# An antibody on the FAD-binding domain of *Fusarium* nitrate reductase

The surface covered here is a strand edge with a loop beside it. One strand offers a mix of lysine, threonine, serine and isoleucine, neighbouring strands add greasy side chains, and the loop brings a tyrosine, an aspartate and small polar residues. The target is the FAD-binding FR-type domain of nitrate reductase [NADPH] from *Fusarium oxysporum*, an enzyme that uses NADPH to reduce nitrate to nitrite. The binder is an antibody Fv, a paired VH and VL. All structures and effects below were computed from models and their interface scores; none was measured in an experiment.

Target sequence: KTWSKAILDKKTSISPDTKIFSFKLNHEAQKIGLPTGQHLMMRLRDPATREAIIRSYTPYSDGSDCGRLDILIKIYYDTPQRKGGVMTQALDALPIGHWVDFKGPTGKFVYH

Starting design: VH: EVQLVESGGGLVQPGGSLRLSCAASGLTLEKYIMRWVRQAPGKGLEWVSLIINPDIKSYADSVKGRFIISRHNSKNILYLQMNSLRAEDTAVYFCARFRVTRALDVWGQGTAVTVSA VL: DIQLTQSPSFLSASVGDRVTITCRASQGIYSDLAWYQQKPGRAPKLLIYAASKLQSGVPSRFSGSGSGTVFTLTISSLQPEDFATYYCQQDKDPPYTFGQGTKLEIK

Folding the sequences together gives this model.
């Protein structure tokens, strides 16, 4: 599989540390169906180090629009005692209209 | 046909408790962010609480620690447990469906709660 | 908290008039604003989402515009059934505040 681009369209805060990040998919990616319980890999560049950050996320789906990807994320902020999450803080800093790369699905969903 | 129907409102004394229900038909509550919104008599609208899957909940500061939102997935009913009620909690309470990028697109008709000595 | 201030709070207009209601946010909310109509004794009804998108089943005389901090709801030709109170709401950050409302009465 190859990386596809998704454009950050909306950030919806749920609590002080939890947000839904909504992305608009490119034309090719809009054809992809995603079964419940599968993961996507997301990639973006750390603005401080310029290194790639790659993490797996499970999409949230409310059945609203085709061609959109919603991800529910808890953001782990830096505190005086601990470093936070590199990806989640980078996503929180990403301006609306900027993009990330995504690739998937990679997980398994097993019926018994 | 999508419908949300609230029930369980009534008259209650300050310090009392009440549980509101929101029964859904034509939609599966588990799939959506659900919100409670209230409206005091003659006043505007105020967000109260939300729940999403997985079991993530958020509350307005005015009700935090007193109100508990929950959902029974197999019965398709949303609940709002209201404890330590105060006069300022007097309102009509609406449940509503929130869709990301689509706002609150389905509302119930509301259930009235009066908190009075 | 993000405060939303609507203007005017009260509006009297005639059938056929063009009506504009403004919602001003105390801080930037991108396009994360919705408009609702509420008639007495009734639940709110969604009119506009994402600042400018018309909800399905809402007449095309309703339109929304704006981004950032200033938003408008426009009714291009007022009809008798448009007598109601109108609310804006932001959904960017909790608490998901509503404007104080604009009561629209027909002359």
């Amino acid at each position: 599989k190859t990386w596809s681009k998704a454009i950050l369209d909306k950030k919806t805060s749920i609590s002080p540390d939890t947000k839904i990040f909504s992305f608009k998919l490119n034309h090719e990616a809009q054809k992809i169906g995603l079964p419940t319980g599968q993961h996507l890999m997301m990639r973006l560049r750390d603005p401080a180090t310029r290194e790639a950050i790659i993490r797996s996320y499970t999409p949230y789906s409310d059945g609203s629009d085709c061609g959109r990807l919603d991800i529910l994320i808890k953001i782990y902020y830096d505190t005086p005692q601990r470093k936070g999450g590199v990806m989640t803080q980078a996503l929180d800093a990403l301006p609306i209209g900027h993009w990330v790369d995504f690739k998937g699905p990679t997980g398994k969903f097993v019926y018994h | 046909e999508v419908q949300l129907v609230e029930s369980g409102g009534g008259l209650v004394q300050p310090g009392g408790s009440l549980r509101l229900s929101c029964a859904a038909s034509g939609l599966t509550l588990e799939k959506y962010i659900m919100r409670w919104v209230r409206q005091a008599p003659g006043k505007g609208l105020e967000w109260v609480s939300l729940i999403i899957n997985p079991d993530i909940k958020s509350y307005a500061d005015s009700v935090k620690g007193r109100f508990i939102i929950s959902r029974h997935n197999s019965k398709n009913i949303l609940y709002l447990q209201m404890n330590s009620l105060r006069a300022e909690d007097t309102a009509v309470y609406f449940c509503a469906r929130f869709r990301v990028t689509r706002a609150l697109d389905v509302w119930g008709q509301g259930t009235a709660v009066t908190v009075s000595a | 908290d993000i405060q939303l201030t609507q203007s005017p709070s009260f509006l009297s207009a005639s059938v056929g008039d063009r009506v504009t209601i403004t919602c001003r946010a105390s801080q930037g909310i991108y396009s994360d604003l919705a408009w609702y109509q509420q008639k007495p004794g009734r639940a709110p009804k969604l009119l506009i989402y994402a600042a400018s998108k018309l909800q399905s089943g809402v007449p095309s005389r309703f339109s929304g515009s704006g981004s950032g901090t200033v938003f408008t709801l426009t009714i291009s030709s007022l009809q008798p059934e448009d007598f109601a109170t109108y609310y804006c709401q932001q959904d960017k950050d909790p608490p998901y505040t509503f404007g104080q409302g604009t009561k629209l009465e027909i002359k």

Binder residues carry the prefix H: or L:, and residues without a prefix belong to the target. Numbers run sequentially along each chain, not by an antibody numbering scheme. Each mutant is compared with the reference, the best design so far, which at first is the starting design.

## CDR-H2 and the light chain along the strand

The first mutant combined H:N53S and H:S58P in CDR-H2 with L:Y96S in CDR-L3. In the reference, H:N53 made only slight contact with Y60 and L72. The side chains of H:S58 and L:Y96 hydrogen-bonded to the backbone of I14 and S13, respectively. The mutant was a much poorer predicted binder, and the reference stayed. Its complex could not be modelled with confidence, so no new contacts can be read. Proline and serine probably could not replace the two hydrogen bonds, but the three mutations were not separated.

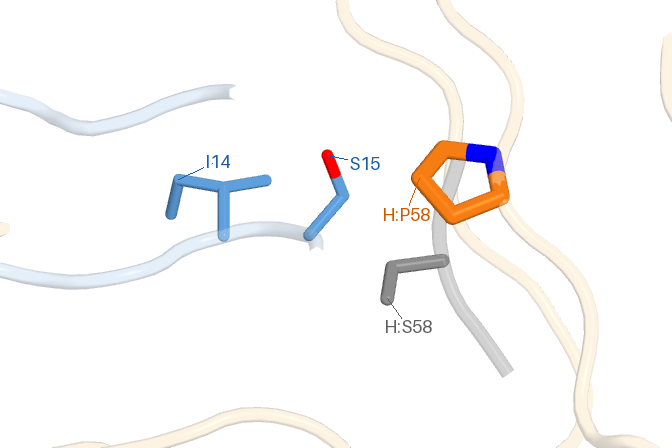
Close-up of H:S58P near I14 and S15, with the old side chain in gray, the new one in orange and the target's residues in blue. Each close-up shows one of several predicted models, with close polar atoms joined by dashes; only those that persist from model to model count as bonds in the text.

Next came L:Y30I and L:D32W, both in CDR-L1. L:Y30 lay against I96, and L:D32 sat over K10. Together the mutations were predicted to weaken binding greatly, so the reference was kept. Again the model gave no reliable placement. One plausible factor is the loss of an acidic residue beside a lysine, though the pair cannot be untangled.

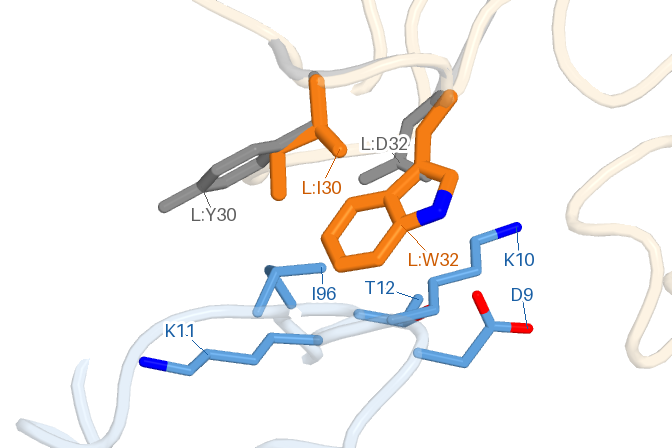
Close-up of L:Y30I and L:D32W, laid onto the earlier design's pose, near D9, K10, K11, T12 and I96.

The third mutant returned to CDR-H2 with H:I52F and H:S58T. H:I52 touched I14 and L72, while H:S58 held the I14 backbone through its side chain. The modelled interaction got stronger, and this mutant became the reference. H:F52 kept both contacts and added Y60, and H:T58 preserved the hydrogen bond. H:I56 also gained contact with I14 and T18, although H:I33 lost a backbone hydrogen bond to Y60. The larger aromatic ring probably helped by covering more greasy surface, but the mutations were made together.

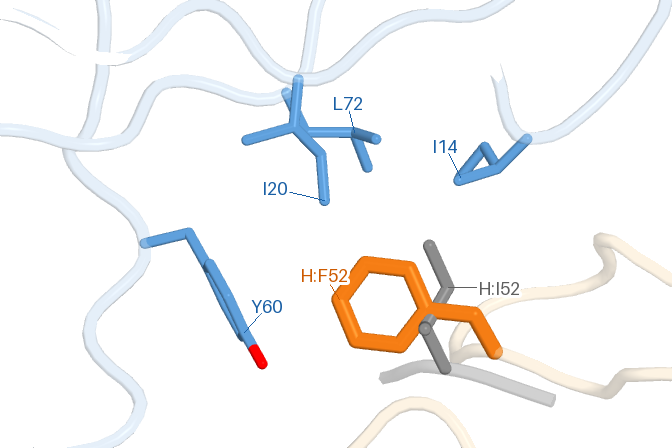
Close-up of H:I52F near I14, I20, Y60 and L72.

L:K92P and L:Y96T then changed CDR-L3. L:K92 paired backbone to backbone with S13, and the L:Y96 side chain bonded to the same residue's backbone. This was a poorer predicted binder, and the reference did not change. L:P92 rested against T12 instead, L:T96 had no steady contact, and L:P94 gained contact with I14. Both hydrogen bonds to S13 were gone, which likely cost more than the new packing returned.

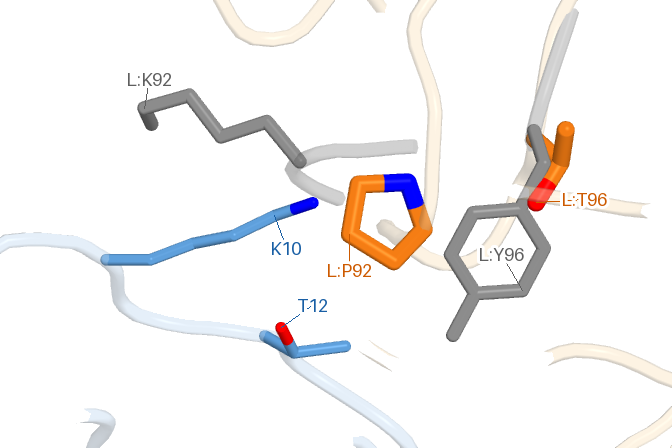
Close-up of L:K92P and L:Y96T near K10 and T12, with the old binder laid onto the new pose.

## CDR-L1 over K10 and its neighbours

L:D32Q was tested alone. In the reference, L:D32 packed against K10 and formed a salt bridge with it. The mutant was a better predicted binder and became the reference. L:Q32 still covered K10, and its side chain now hydrogen-bonded to T12 and to the backbone of K11. The salt bridge between L:D91 and K10 disappeared as well, so the model appears to favor these polar contacts over the lost charge pairs.

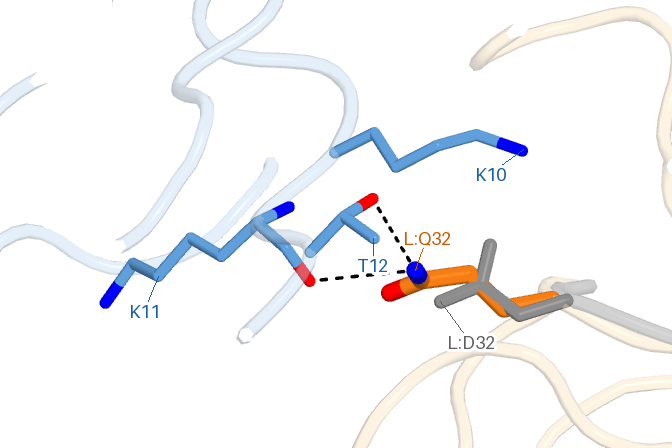
Close-up of L:D32Q near K10, K11 and T12.

The same position changed again in L:Q32E, alongside L:Y30N and L:K92L. Before the change, L:Q32 made the contacts just described, L:Y30 touched I96, and L:K92 paired with the S13 backbone. The modelled interaction became much weaker, leaving the reference in place. L:E32 formed a salt bridge with K10 but lost the hydrogen bonds to K11 and T12. L:N30 had little contact with I96, whereas L:L92 kept its backbone pairing. The lost polar and packing contacts may explain the drop, with no way to divide it among the three.

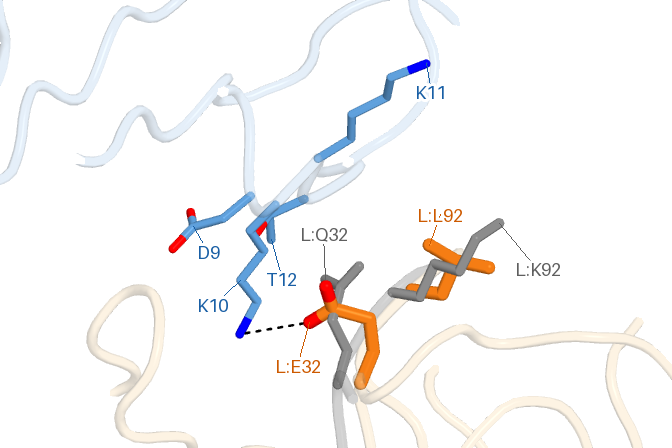
Close-up of L:Q32E and L:K92L near D9, K10, K11 and T12.

## CDR-H3 and CDR-L3 on either side

H:R99D reversed a charge in CDR-H3, where H:R99 lay against D62. Binding was predicted to weaken greatly, and the reference remained. H:D99 put a second negative charge close to D62, and repulsion is the likely reason. Nearby, H:V100 lost its backbone hydrogen bond to D62 and H:T101 lost one to D65.

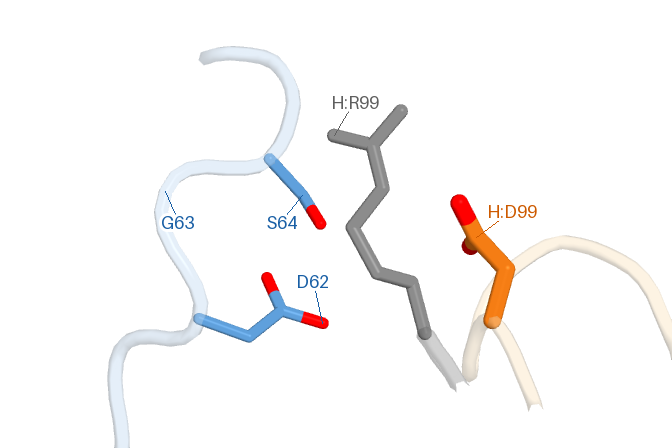
Close-up of H:R99D near D62, G63 and S64.

In CDR-L3, L:D93N replaced an acid with its neutral amide. L:D93 hydrogen-bonded to S13. The predicted strength was essentially unchanged, and the reference was not replaced. L:N93 made the same hydrogen bond, which suggests that a negative charge is not needed here.

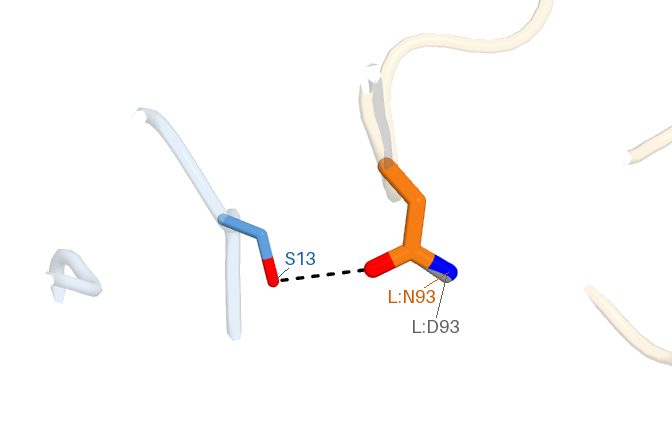
Close-up of L:D93N near S13.

The next mutant paired H:F98L with L:K92Y. H:F98 packed against T12, and L:K92 had its backbone pairing with S13. The result was a much poorer predicted binder, so the reference carried on. H:L98 had only a slight contact with D62, and L:Y92 only slight ones with K11 and S13. Hydrogen bonds from H:T101 to D65 and from L:Q32 to T12 were also lost. Leucine is smaller than phenylalanine and not aromatic, which may have mattered, but neither mutation was isolated.

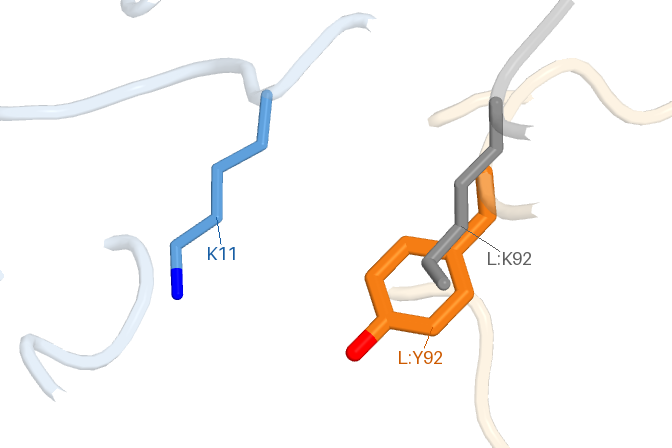
Close-up of L:K92Y near K11.

H:I56G, L:Y30N and L:Y96Q spanned both chains. H:I56 touched I14, T18 and L72; L:Y30 touched I96; L:Y96 bonded to the S13 backbone. The combination was predicted to weaken binding, and the reference stood. H:G56 and L:N30 had no steady contact, while L:Q96 kept the hydrogen bond. H:F52 shifted from Y60 toward S15 and T18, and H:I33 reached I14. The loss of greasy side chains at H:56 and L:30 is a reasonable suspect.

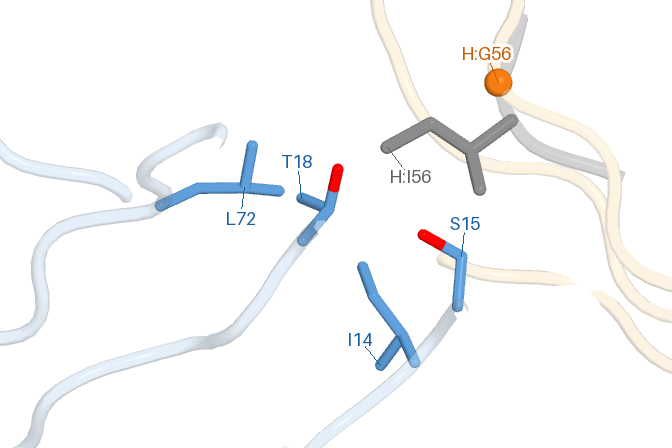
Close-up of H:I56G near I14, S15, T18 and L72.

L:Y96S was then made by itself, removing the tyrosine whose side chain held the S13 backbone. The modelled interaction got much weaker, and the reference was retained. L:S96 had no steady contact with the target. Hydrogen bonds from H:T58 to I14 and from L:Q32 to T12 went too, as did the contact of H:L50 with I14. Serine also has a hydroxyl, so its much smaller size is the likelier problem.

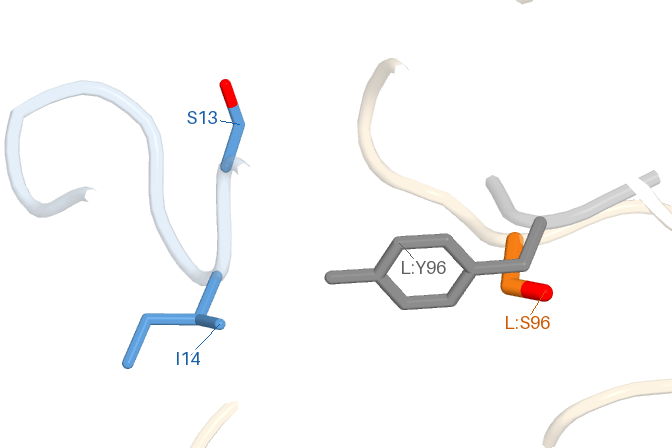
Close-up of L:Y96S near S13 and I14.

With L:D93T, the residue that hydrogen-bonded to S13 was replaced by a shorter, neutral one. Predicted binding was about the same, and the reference held. L:T93 only brushed S13, so this hydrogen bond seems to contribute little in the model.

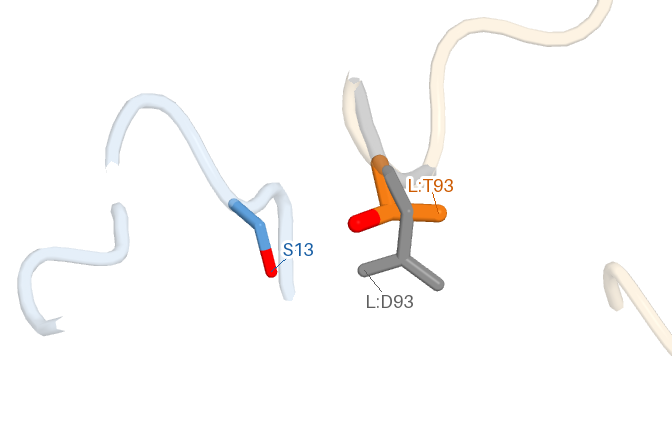
Close-up of L:D93T near S13.

## The tip of CDR-H3 and its surroundings

H:V100L came with L:Y30L. H:V100 made backbone hydrogen bonds to K10 and D62 and packed on I20, while L:Y30 covered I96. The modelled strength barely moved, and the reference was unchanged. H:L100 kept both hydrogen bonds and spread over K10, T12, I20, Y60 and D70; L:L30 touched K10 and I96. However, H:F98 lost T12 and L:Q32 lost its bond to the K11 backbone, which may have offset the added packing.

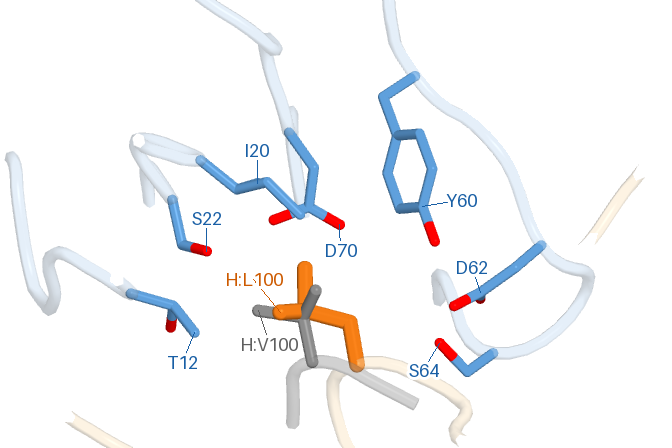
Close-up of H:V100L near T12, I20, S22, Y60, D62, S64 and D70.

Three heavy-chain mutations followed together: H:Y32H, H:V100E and H:R102K. H:Y32 packed on D62, H:V100 made the contacts given above, and H:R102 formed a salt bridge with D65. This mutant was a poorer predicted binder, and the reference stayed put. H:E100 gained a salt bridge with K10 and a hydrogen bond to T12 but lost its backbone bond to D62. H:H32 had little contact with D62, and H:K102 had none that was steady. The new charge pair evidently did not make up for the losses, though their separate costs are unknown.

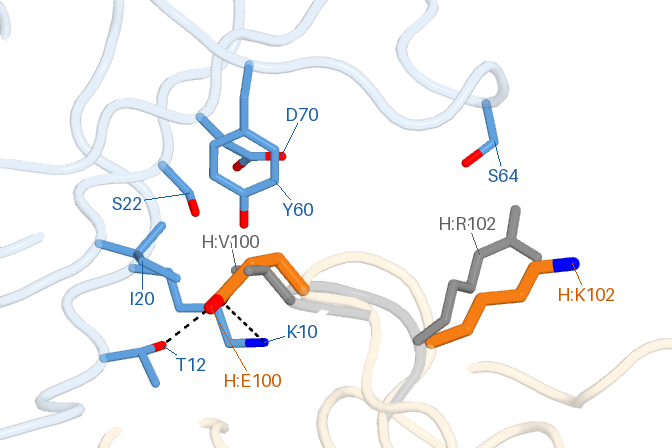
Close-up of H:V100E and H:R102K near K10, T12, I20, S22, Y60, S64 and D70.

Another triple mutant joined H:F98W to L:Y30R and L:S31N. H:F98 touched T12, L:Y30 touched I96, and L:S31 had no steady contact. It was a better predicted binder and became the reference. H:W98 reached I20 as well as T12, and L:R30 kept I96 while forming a salt bridge with D9. L:N31 still touched nothing steadily. The larger aromatic surface and the new charge pair are both plausible contributors, but their shares are unknown.

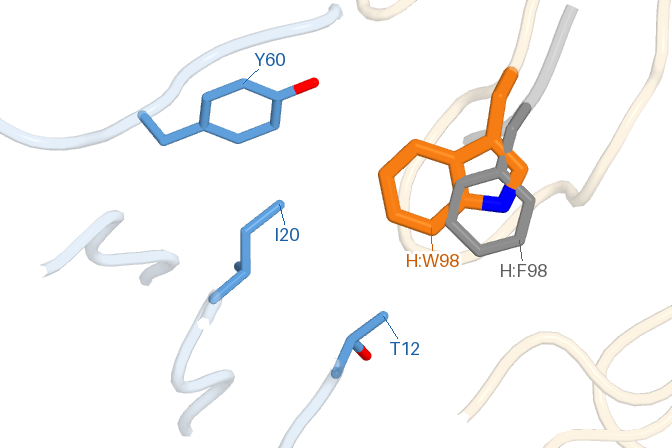
Close-up of H:F98W near T12, I20 and Y60.

H:T58Y, H:W98E and L:Y96F were combined next. H:T58 held the I14 backbone, H:W98 packed on T12 and I20, and L:Y96 held the S13 backbone. The mutant was predicted to bind much more weakly and did not displace the reference. No reliable complex was modelled. Phenylalanine lacks tyrosine's hydroxyl and glutamate lacks tryptophan's broad greasy surface, so several contacts were probably at risk at once.

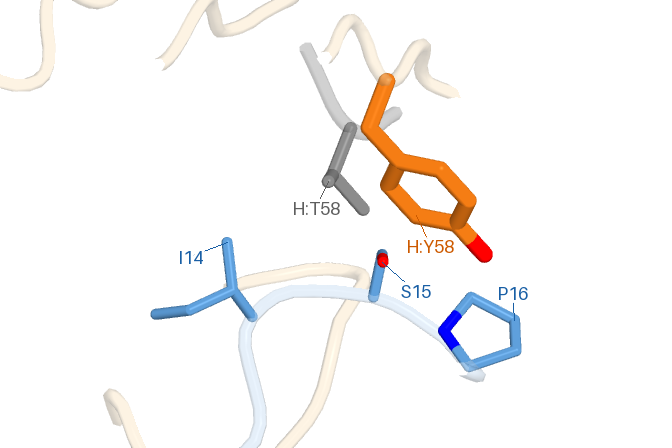
Close-up of H:T58Y near I14, S15 and P16.

H:V100P was a single mutation at the residue that made backbone hydrogen bonds to K10 and D62 and packed on I20 and Y60. Predicted binding became much weaker, and the reference was kept. The pose was too uncertain to show new contacts. Proline has no backbone N–H and is more rigid, which probably disturbed the backbone bonding.

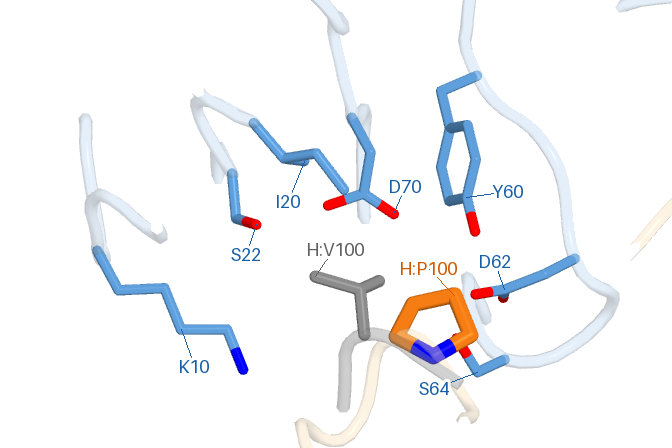
Close-up of H:V100P, laid onto the earlier design's pose, near K10, I20, S22, Y60, D62, S64 and D70.

## What this target wants from a binder

The best design overall was the mutant with H:F98W, L:Y30R and L:S31N, which also carried H:I52F, H:S58T and L:D32Q. It was a far better predicted binder than the starting design.

Final design: VH: EVQLVESGGGLVQPGGSLRLSCAASGLTLEKYIMRWVRQAPGKGLEWVSLIFNPDIKTYADSVKGRFIISRHNSKNILYLQMNSLRAEDTAVYFCARWRVTRALDVWGQGTAVTVSA VL: DIQLTQSPSFLSASVGDRVTITCRASQGIRNQLAWYQQKPGRAPKLLIYAASKLQSGVPSRFSGSGSGTVFTLTISSLQPEDFATYYCQQDKDPPYTFGQGTKLEIK

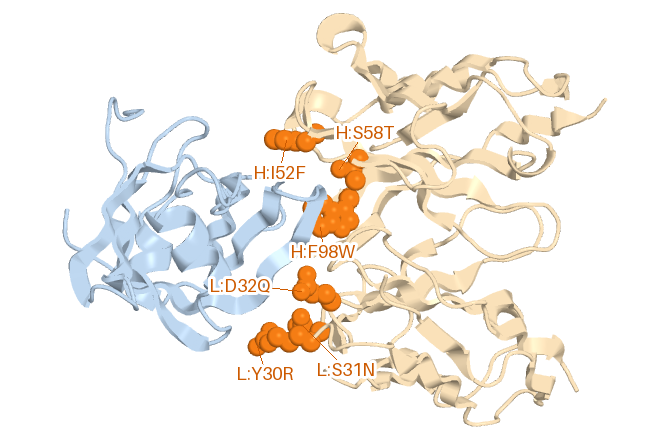
The whole final complex, with the target in pale blue, the binder in pale orange and the side chains that differ from the start as orange spheres.

The predictions favor a binder that holds the strand from K10 to I14 through hydrogen bonds and covers the greasy patches beside it. L:96 wants a tyrosine: serine alone was very costly, and threonine, glutamine and phenylalanine appeared only in losing combinations. L:32 favors glutamine over aspartate, while glutamate and tryptophan fared badly in company. At L:92, lysine is the safest choice, since proline, leucine and tyrosine all came in weaker mutants. L:93 is tolerant.

On the heavy chain, H:58 suits a small hydroxyl side chain, serine or threonine, that can reach the I14 backbone. H:52 and H:98 seem to favor large aromatics, and H:56 a greasy residue, though none of these was tested alone. H:99 should not be an aspartate facing D62; arginine is favored. H:100 needs its backbone bonds and a greasy side chain: valine served well, leucine was tolerated alongside another change, and proline should be avoided. L:30 looks promising as arginine, near both D9 and I96, but that too rests on a combined mutant.